How does a binder hold a surface where charges, exposed backbone and small hydrophobic patches lie side by side? This site on the crossover junction endodeoxyribonuclease RuvC from Ferrimicrobium poses that problem: an acidic helix runs beside a strand, and the nearby loops carry both positive and negative charge.

Target sequence: MTVVLGVDPGLKRVGYSVLEQTNSGIGLRCAGLIATDPTVPLGERLADIFGSVDDIIREYRPSQLVLERILFAKNVTSALLVAQAVGVIKLAGARHGLEASEIGANQVKLALSGDGHASKAQMKKMVVLLLGLHRAPEPADVSDAIAIAYAHLSGDWSRS

Starting nanobody (VHH) sequence: QVQLQESGGGLVQAGGSLRLSCTTSGFTSYIAVLSWFRQAPGEEREFVGRIFTSHGYTRYADSVKGRFTISRDNAKNTFYLQMNSLKTEDTAVYYCAAFDYETDYKYWGQGTQVTVSS

Every structure and outcome here comes from comparing computed models of the interface, not from measurement. Residues are numbered sequentially along each chain, without an antibody numbering scheme.

At the start, the binder's CDR1 touches the target's strand around Leu33, CDR2 faces the helix bearing Glu44 and Asp48, and CDR3 reaches Lys12 and the Asp37 loop. Each mutant is made from, and compared with, the best design so far, called the reference.

## Mutant 1: S54D

Q: The binder's Ser54, in CDR2, hydrogen-bonds to the target's Ser52. What is the expected affinity change for S54D?

A: An increase. The binder shifts, and Asp54 lies against target Gly32 and hydrogen-bonds to the Leu33 backbone. Binder His55 takes over the bond to Ser52 and Arg50 gains a salt bridge to target Asp48, while Tyr30 in CDR1 loses its bonds to the strand. A carboxylate probably suits the exposed backbone there. S54D is carried forward.

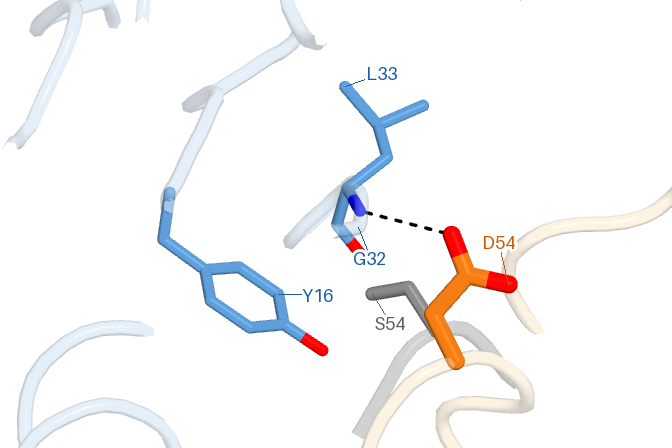
S54D near target Tyr16, Gly32 and Leu33, with the earlier binder laid onto the new pose, the old side chain gray, the new one orange and target residues blue. Here and below, any dashes link polar atoms that lie close in one sampled model; a bond that most other predictions lack is treated as absent in the text.

## Mutant 2: D54L/R59V

Q: In CDR2, Asp54 bonds to the target's Leu33 backbone, and Arg59 pairs with its Glu44 and Asp48. Is D54L/R59V predicted to harm or help the complex?

A: To harm it. The pose moves, with Leu54 against target Ile34 and Val59 against Glu44. Neither side chain can form the lost polar bonds, which likely explains the decline, though their separate effects are unknown.

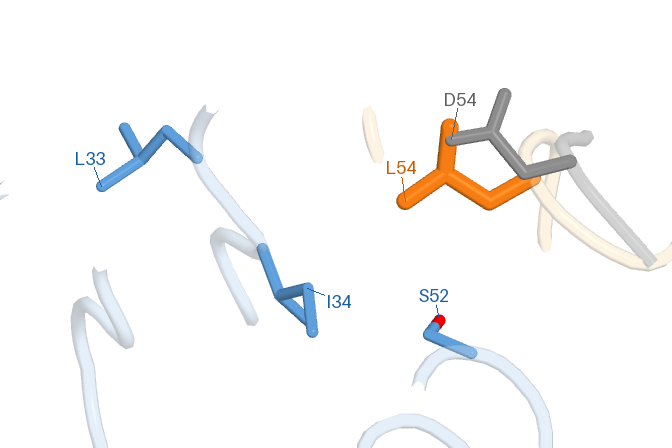
D54L near target Leu33, Ile34 and Ser52, with the earlier binder laid onto the new pose.

## Mutant 3: V33I

Q: Val33 in CDR1 only grazes the target's Ala35. Compared with the reference, does V33I improve predicted binding?

A: No, it declines. Ile33 reaches target Thr36 and Asp37, while binder Lys106 loses its packing against Asp37. The larger side chain may crowd a loop that CDR3 already holds.

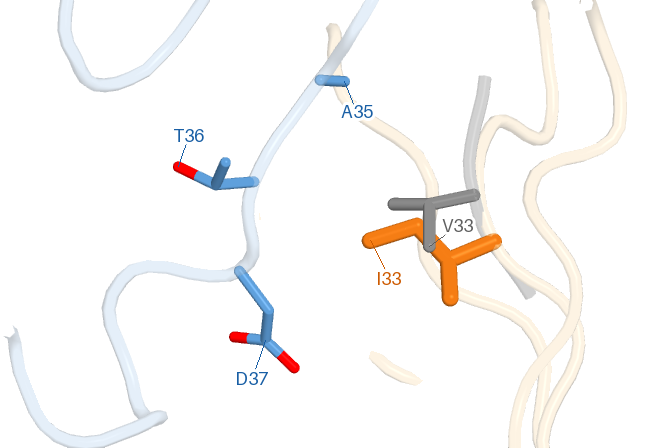
V33I beside target Ala35, Thr36 and Asp37.

## Mutant 4: D54A

Q: The binder's Asp54 rests on target Gly32 and bonds to the Leu33 backbone. How is affinity expected to change with D54A?

A: It falls sharply. Ala54 merely brushes target Ser52, and binder Arg59 loses its salt bridge to Asp48. Since aspartate also outperforms serine, its hold on the strand probably positions the rest of CDR2.

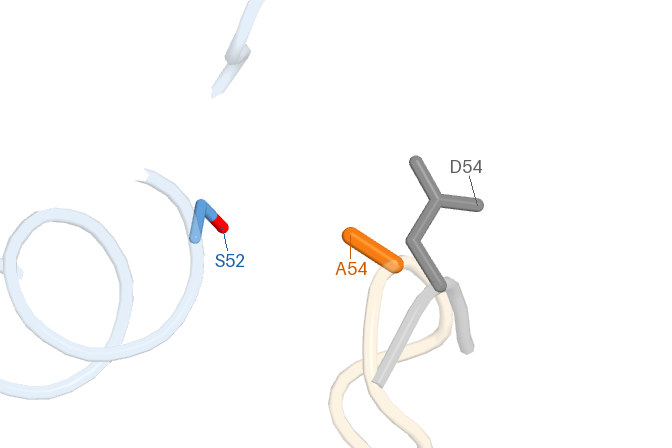
D54A near target Ser52, with the earlier binder laid onto the new pose.

## Mutant 5: H55Y/D104K

Q: His55 in CDR2 nestles among target Tyr16, Ile34 and Ile56 and hydrogen-bonds to Ser52, while Asp104 in CDR3 pairs with target Lys12. Is H55Y/D104K harmful or helpful to the modelled complex?

A: Very harmful. The binder can no longer be placed reliably. Tyrosine may be too large for the histidine's niche, and Lys104 may repel Lys12, but either replacement could be responsible.

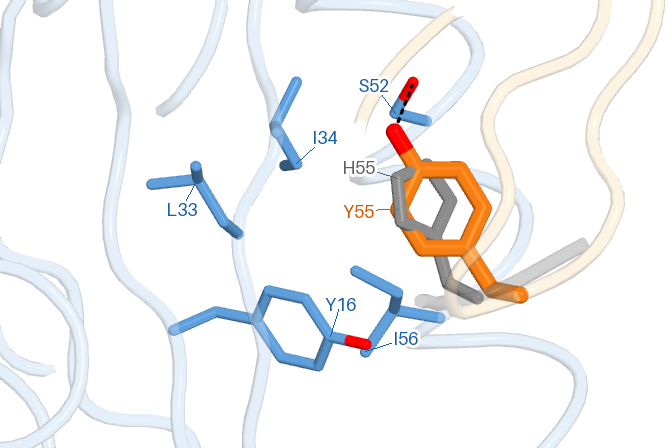
H55Y with target Tyr16, Leu33, Ile34, Ser52 and Ile56.

## Mutant 6: D104T

Q: The binder's Asp104 forms a salt bridge with target Lys12. Is the D104T version predicted to bind better than the reference?

A: No, far worse, and no dependable arrangement of the complex emerges. Threonine is polar but uncharged, so this single replacement suggests that the negative charge opposite Lys12 matters.

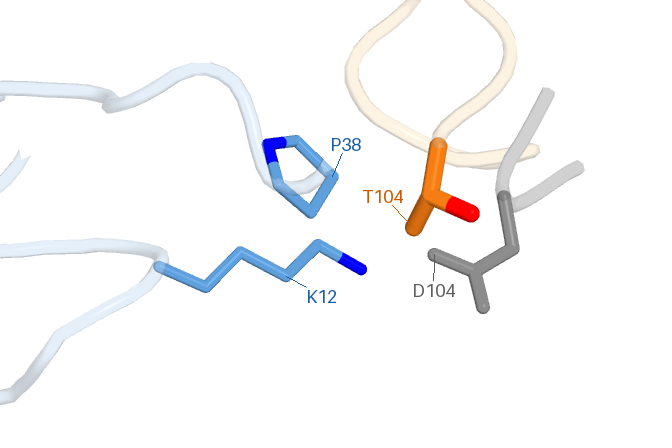
D104T with target Lys12 and Pro38.

## Mutant 7: H55I/K106N

Q: Binder His55 bonds to target Ser52, while Lys106 in CDR3 pairs with target Asp37 and hydrogen-bonds to Thr39. What affinity change is expected for H55I/K106N?

A: A large decrease, with the binder's position left uncertain. Isoleucine lacks histidine's hydrogen-bonding ring, and asparagine lacks lysine's charge and reach. Either loss, or both, could account for the result.

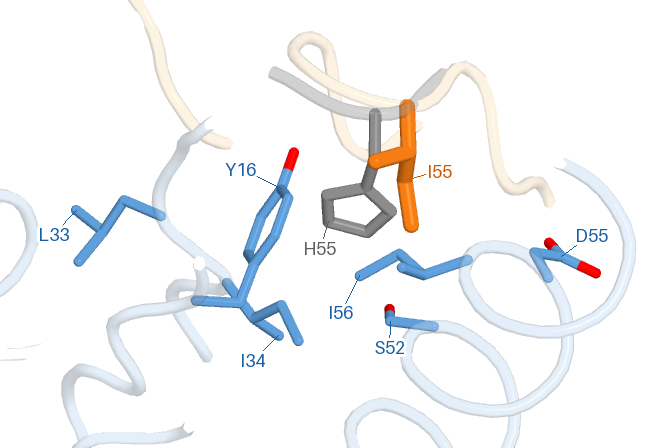
H55I with target residues including Tyr16, Ile34, Ser52 and Ile56.

## Mutant 8: F99I

Q: Phe99 in CDR3 leans on the target's Pro38. Does F99I harm or help the predicted complex?

A: Neither; it is roughly neutral. Ile99 settles against target Asp37 instead, perhaps trading one modest contact for another. The reference keeps Phe99.

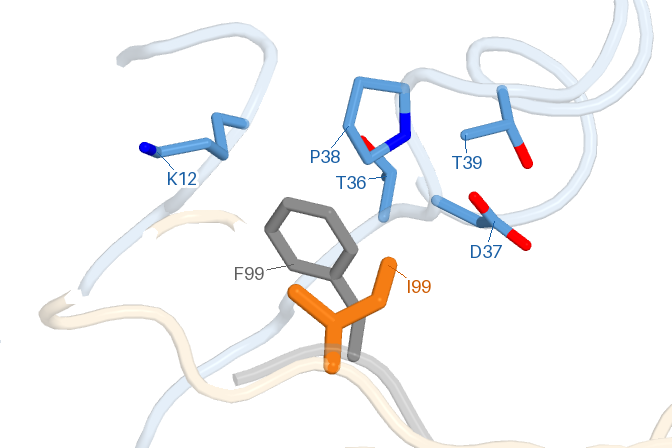
F99I near target Lys12 and Thr36 through Thr39.

## Mutant 9: E102S

Q: Glu102 in CDR3 makes only glancing contact with target Arg13. Does E102S improve computed binding over the reference?

A: No, the two are on a par. Ser102 has no lasting contact with the target, and the glutamate apparently gains little overall from its nearness to Arg13. The replacement is not kept.

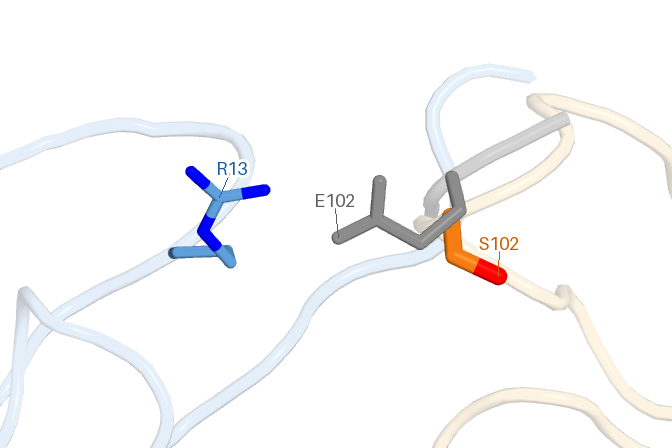
E102S with target Arg13.

## Mutant 10: Y57Q

Q: Tyr57 in CDR2 covers Gly51, Ser52 and Asp55 on the target's helix. What is the expected effect of Y57Q on affinity?

A: A steep drop, with no trustworthy placement of the binder. Glycine leaves a flat spot on a helix, which an aromatic ring probably covers better than a flexible, polar glutamine.

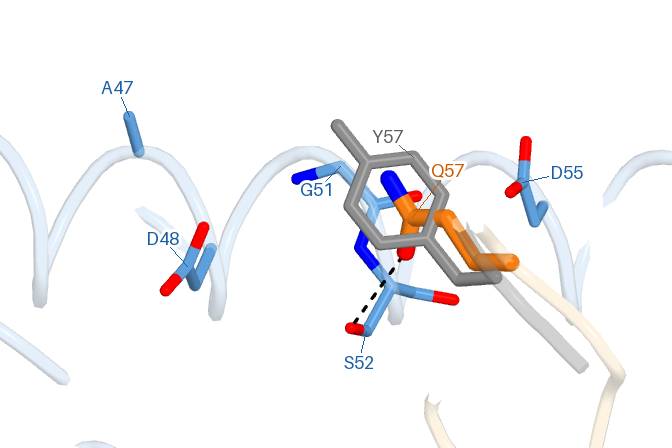
Y57Q with target Ala47, Asp48, Gly51, Ser52 and Asp55.

## Mutant 11: F52Y/Y105H

Q: Phe52 in CDR2 sits against target Asp48, whereas Tyr105 in CDR3 has no consistent target partner. Is F52Y/Y105H predicted to be harmful or helpful?

A: Very helpful. Tyr52 keeps the packing, adds a hydrogen bond to Asp48 and reaches target Ile34 and Thr36. His105 finds no regular partner either. The new hydroxyl is a plausible cause, since it offers the carboxylate a donor, but neither replacement is tested alone. Both enter the reference.

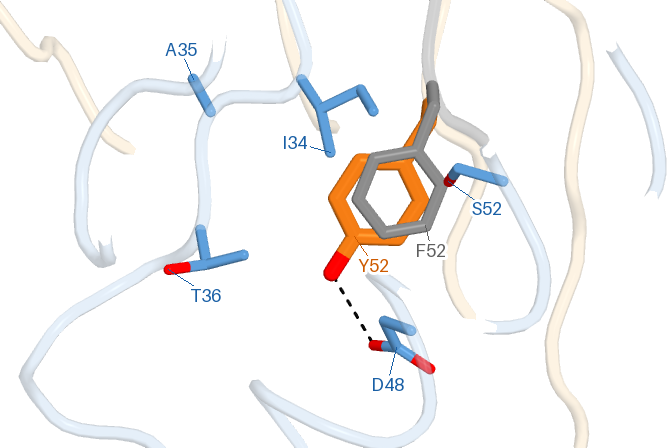
F52Y among target Ile34, Ala35, Thr36, Asp48 and Ser52.

## Mutant 12: R50Q

Q: Arg50 in CDR2 touches target Val40 and forms salt bridges with Glu44 and Asp48. Does R50Q improve on the reference's predicted binding?

A: No, it declines greatly. Gln50 hydrogen-bonds to Asp48, but both salt bridges are gone, and new bonds from binder Tyr52 and His55 do not compensate. This acidic patch seems to need a positive partner.

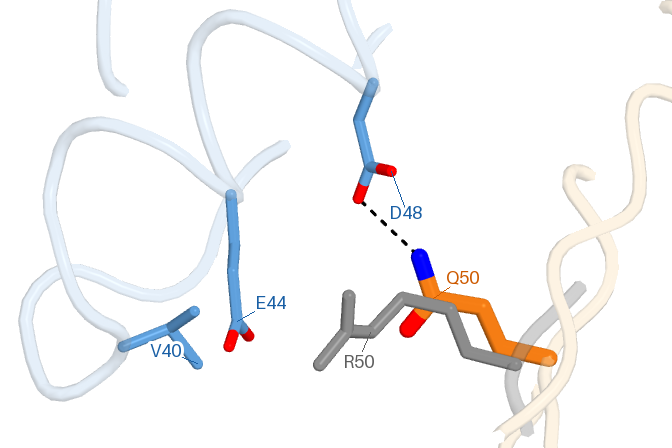
R50Q facing target Val40, Glu44 and Asp48.

## Mutant 13: F99L

Q: In the current reference, binder Phe99 contacts target Lys12, Asp37 and Pro38. What is the expected affinity change for F99L?

A: A decrease. Leu99 retains only Asp37. Isoleucine is tolerated with that same contact in an earlier reference, so the difference may reflect side-chain shape or the ring's broader role in this one.

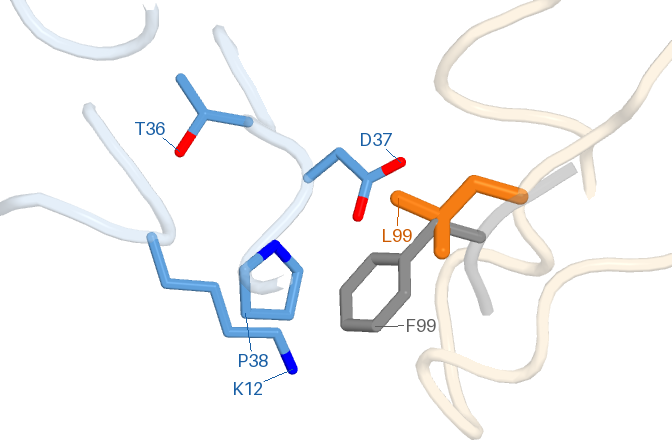
F99L near target Lys12, Thr36, Asp37 and Pro38.

## Mutant 14: H55W

Q: Binder His55 fits against target Ile34 and Ile56 while bonding to Ser52. Does H55W hurt or help the computed complex?

A: It hurts badly, leaving no well-defined binding arrangement. Tryptophan is probably too bulky to reproduce histidine's fit and hydrogen bond. The tyrosine and isoleucine mutants are consistent with a selective niche, although each carries a second replacement.

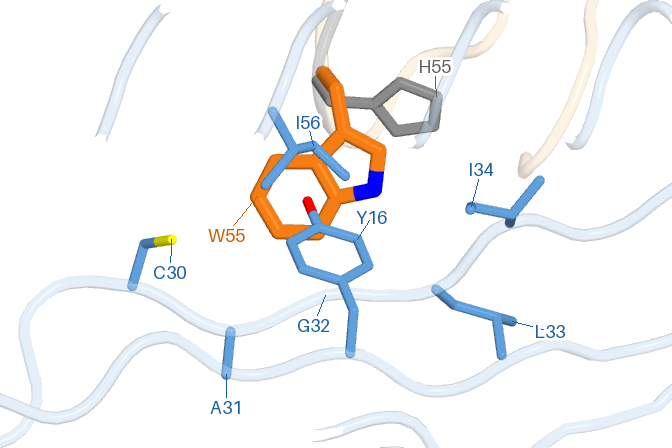
H55W laid onto the earlier design's pose, with target residues including Tyr16, Leu33, Ile34 and Ile56.

## Mutant 15: E102R

Q: Binder Glu102 now has no persistent contact with the target. Is predicted binding better with E102R than in the reference?

A: Yes, it improves. Arg102 also lacks a stable partner, though elsewhere binder Asp54 gains a hydrogen bond to target Tyr16. Contacts at position 102 do not explain the gain. With serine roughly neutral earlier, one possibility is long-range attraction between the added positive charge and the site's acidic residues. E102R is carried forward.

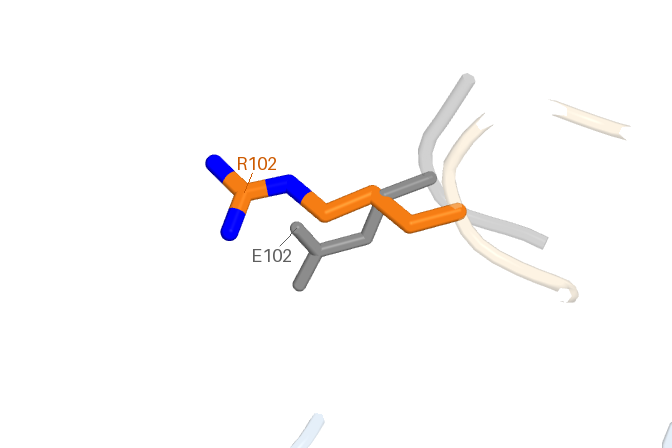
E102R, with no target residue close enough to be drawn.

## Mutant 16: Y57N

Q: Binder Tyr57 now lies across target Asp48, Gly51 and Ser52. How is affinity expected to respond to Y57N?

A: With a large decrease, and the binder's placement becomes unreliable. As with glutamine, an amide appears unable to replace the ring's broad contact with the helix.

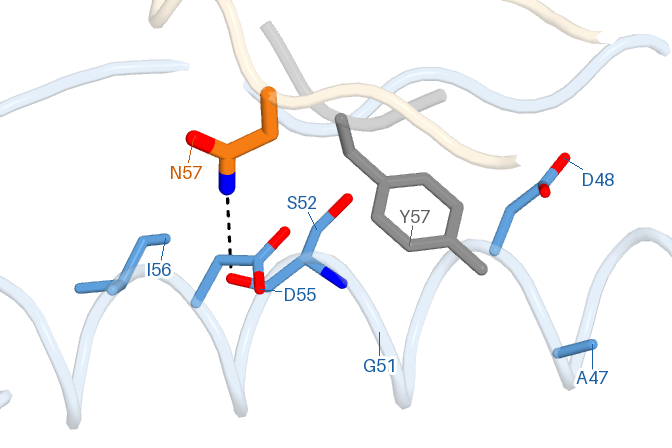
Y57N with target residues including Asp48, Gly51, Ser52 and Asp55.

## What this target wants

The best design overall is mutant 15, which carries F52Y/S54D/E102R/Y105H and is predicted to bind far better than the starting nanobody, with a confidently modelled interface.

Final sequence: QVQLQESGGGLVQAGGSLRLSCTTSGFTSYIAVLSWFRQAPGEEREFVGRIYTDHGYTRYADSVKGRFTISRDNAKNTFYLQMNSLKTEDTAVYYCAAFDYRTDHKYWGQGTQVTVSS

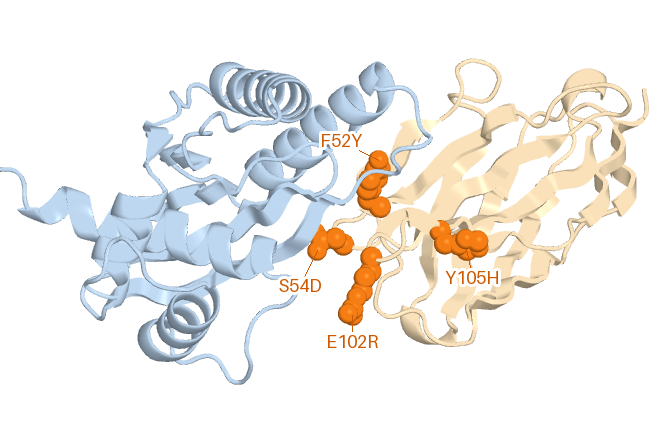
The whole final complex, with the target pale blue, the binder pale orange and the side chains that differ from the start as orange spheres.

The predictions favor a CDR2 that grips both helix and strand. Facing the target's Glu44 and Asp48, they favor arginine at binder position 50 and probably at 59, which is changed only in a pair. Tyrosine at 52 adds a hydrogen bond to Asp48, though its benefit is seen only together with Y105H. Position 54 prefers aspartate, bonded to target Tyr16 and the Leu33 backbone. Position 55 prefers a compact histidine between target Ile34 and Ser52, and position 57 an aromatic ring over Gly51.

In CDR3, the predictions favor matched charges: Asp104 opposite target Lys12 and, less certainly, Lys106 opposite target Asp37. Phenylalanine at 99 is the safest choice against the Pro38 loop, and binder Tyr101, never varied, lies along the target's strands. Arginine at 102 is favored without any steady contact.

The changes to avoid, by these predictions, are neutralizing binder Arg50 or Asp104, making position 54 nonpolar, enlarging Val33 or His55, and exchanging the Tyr57 ring for an amide.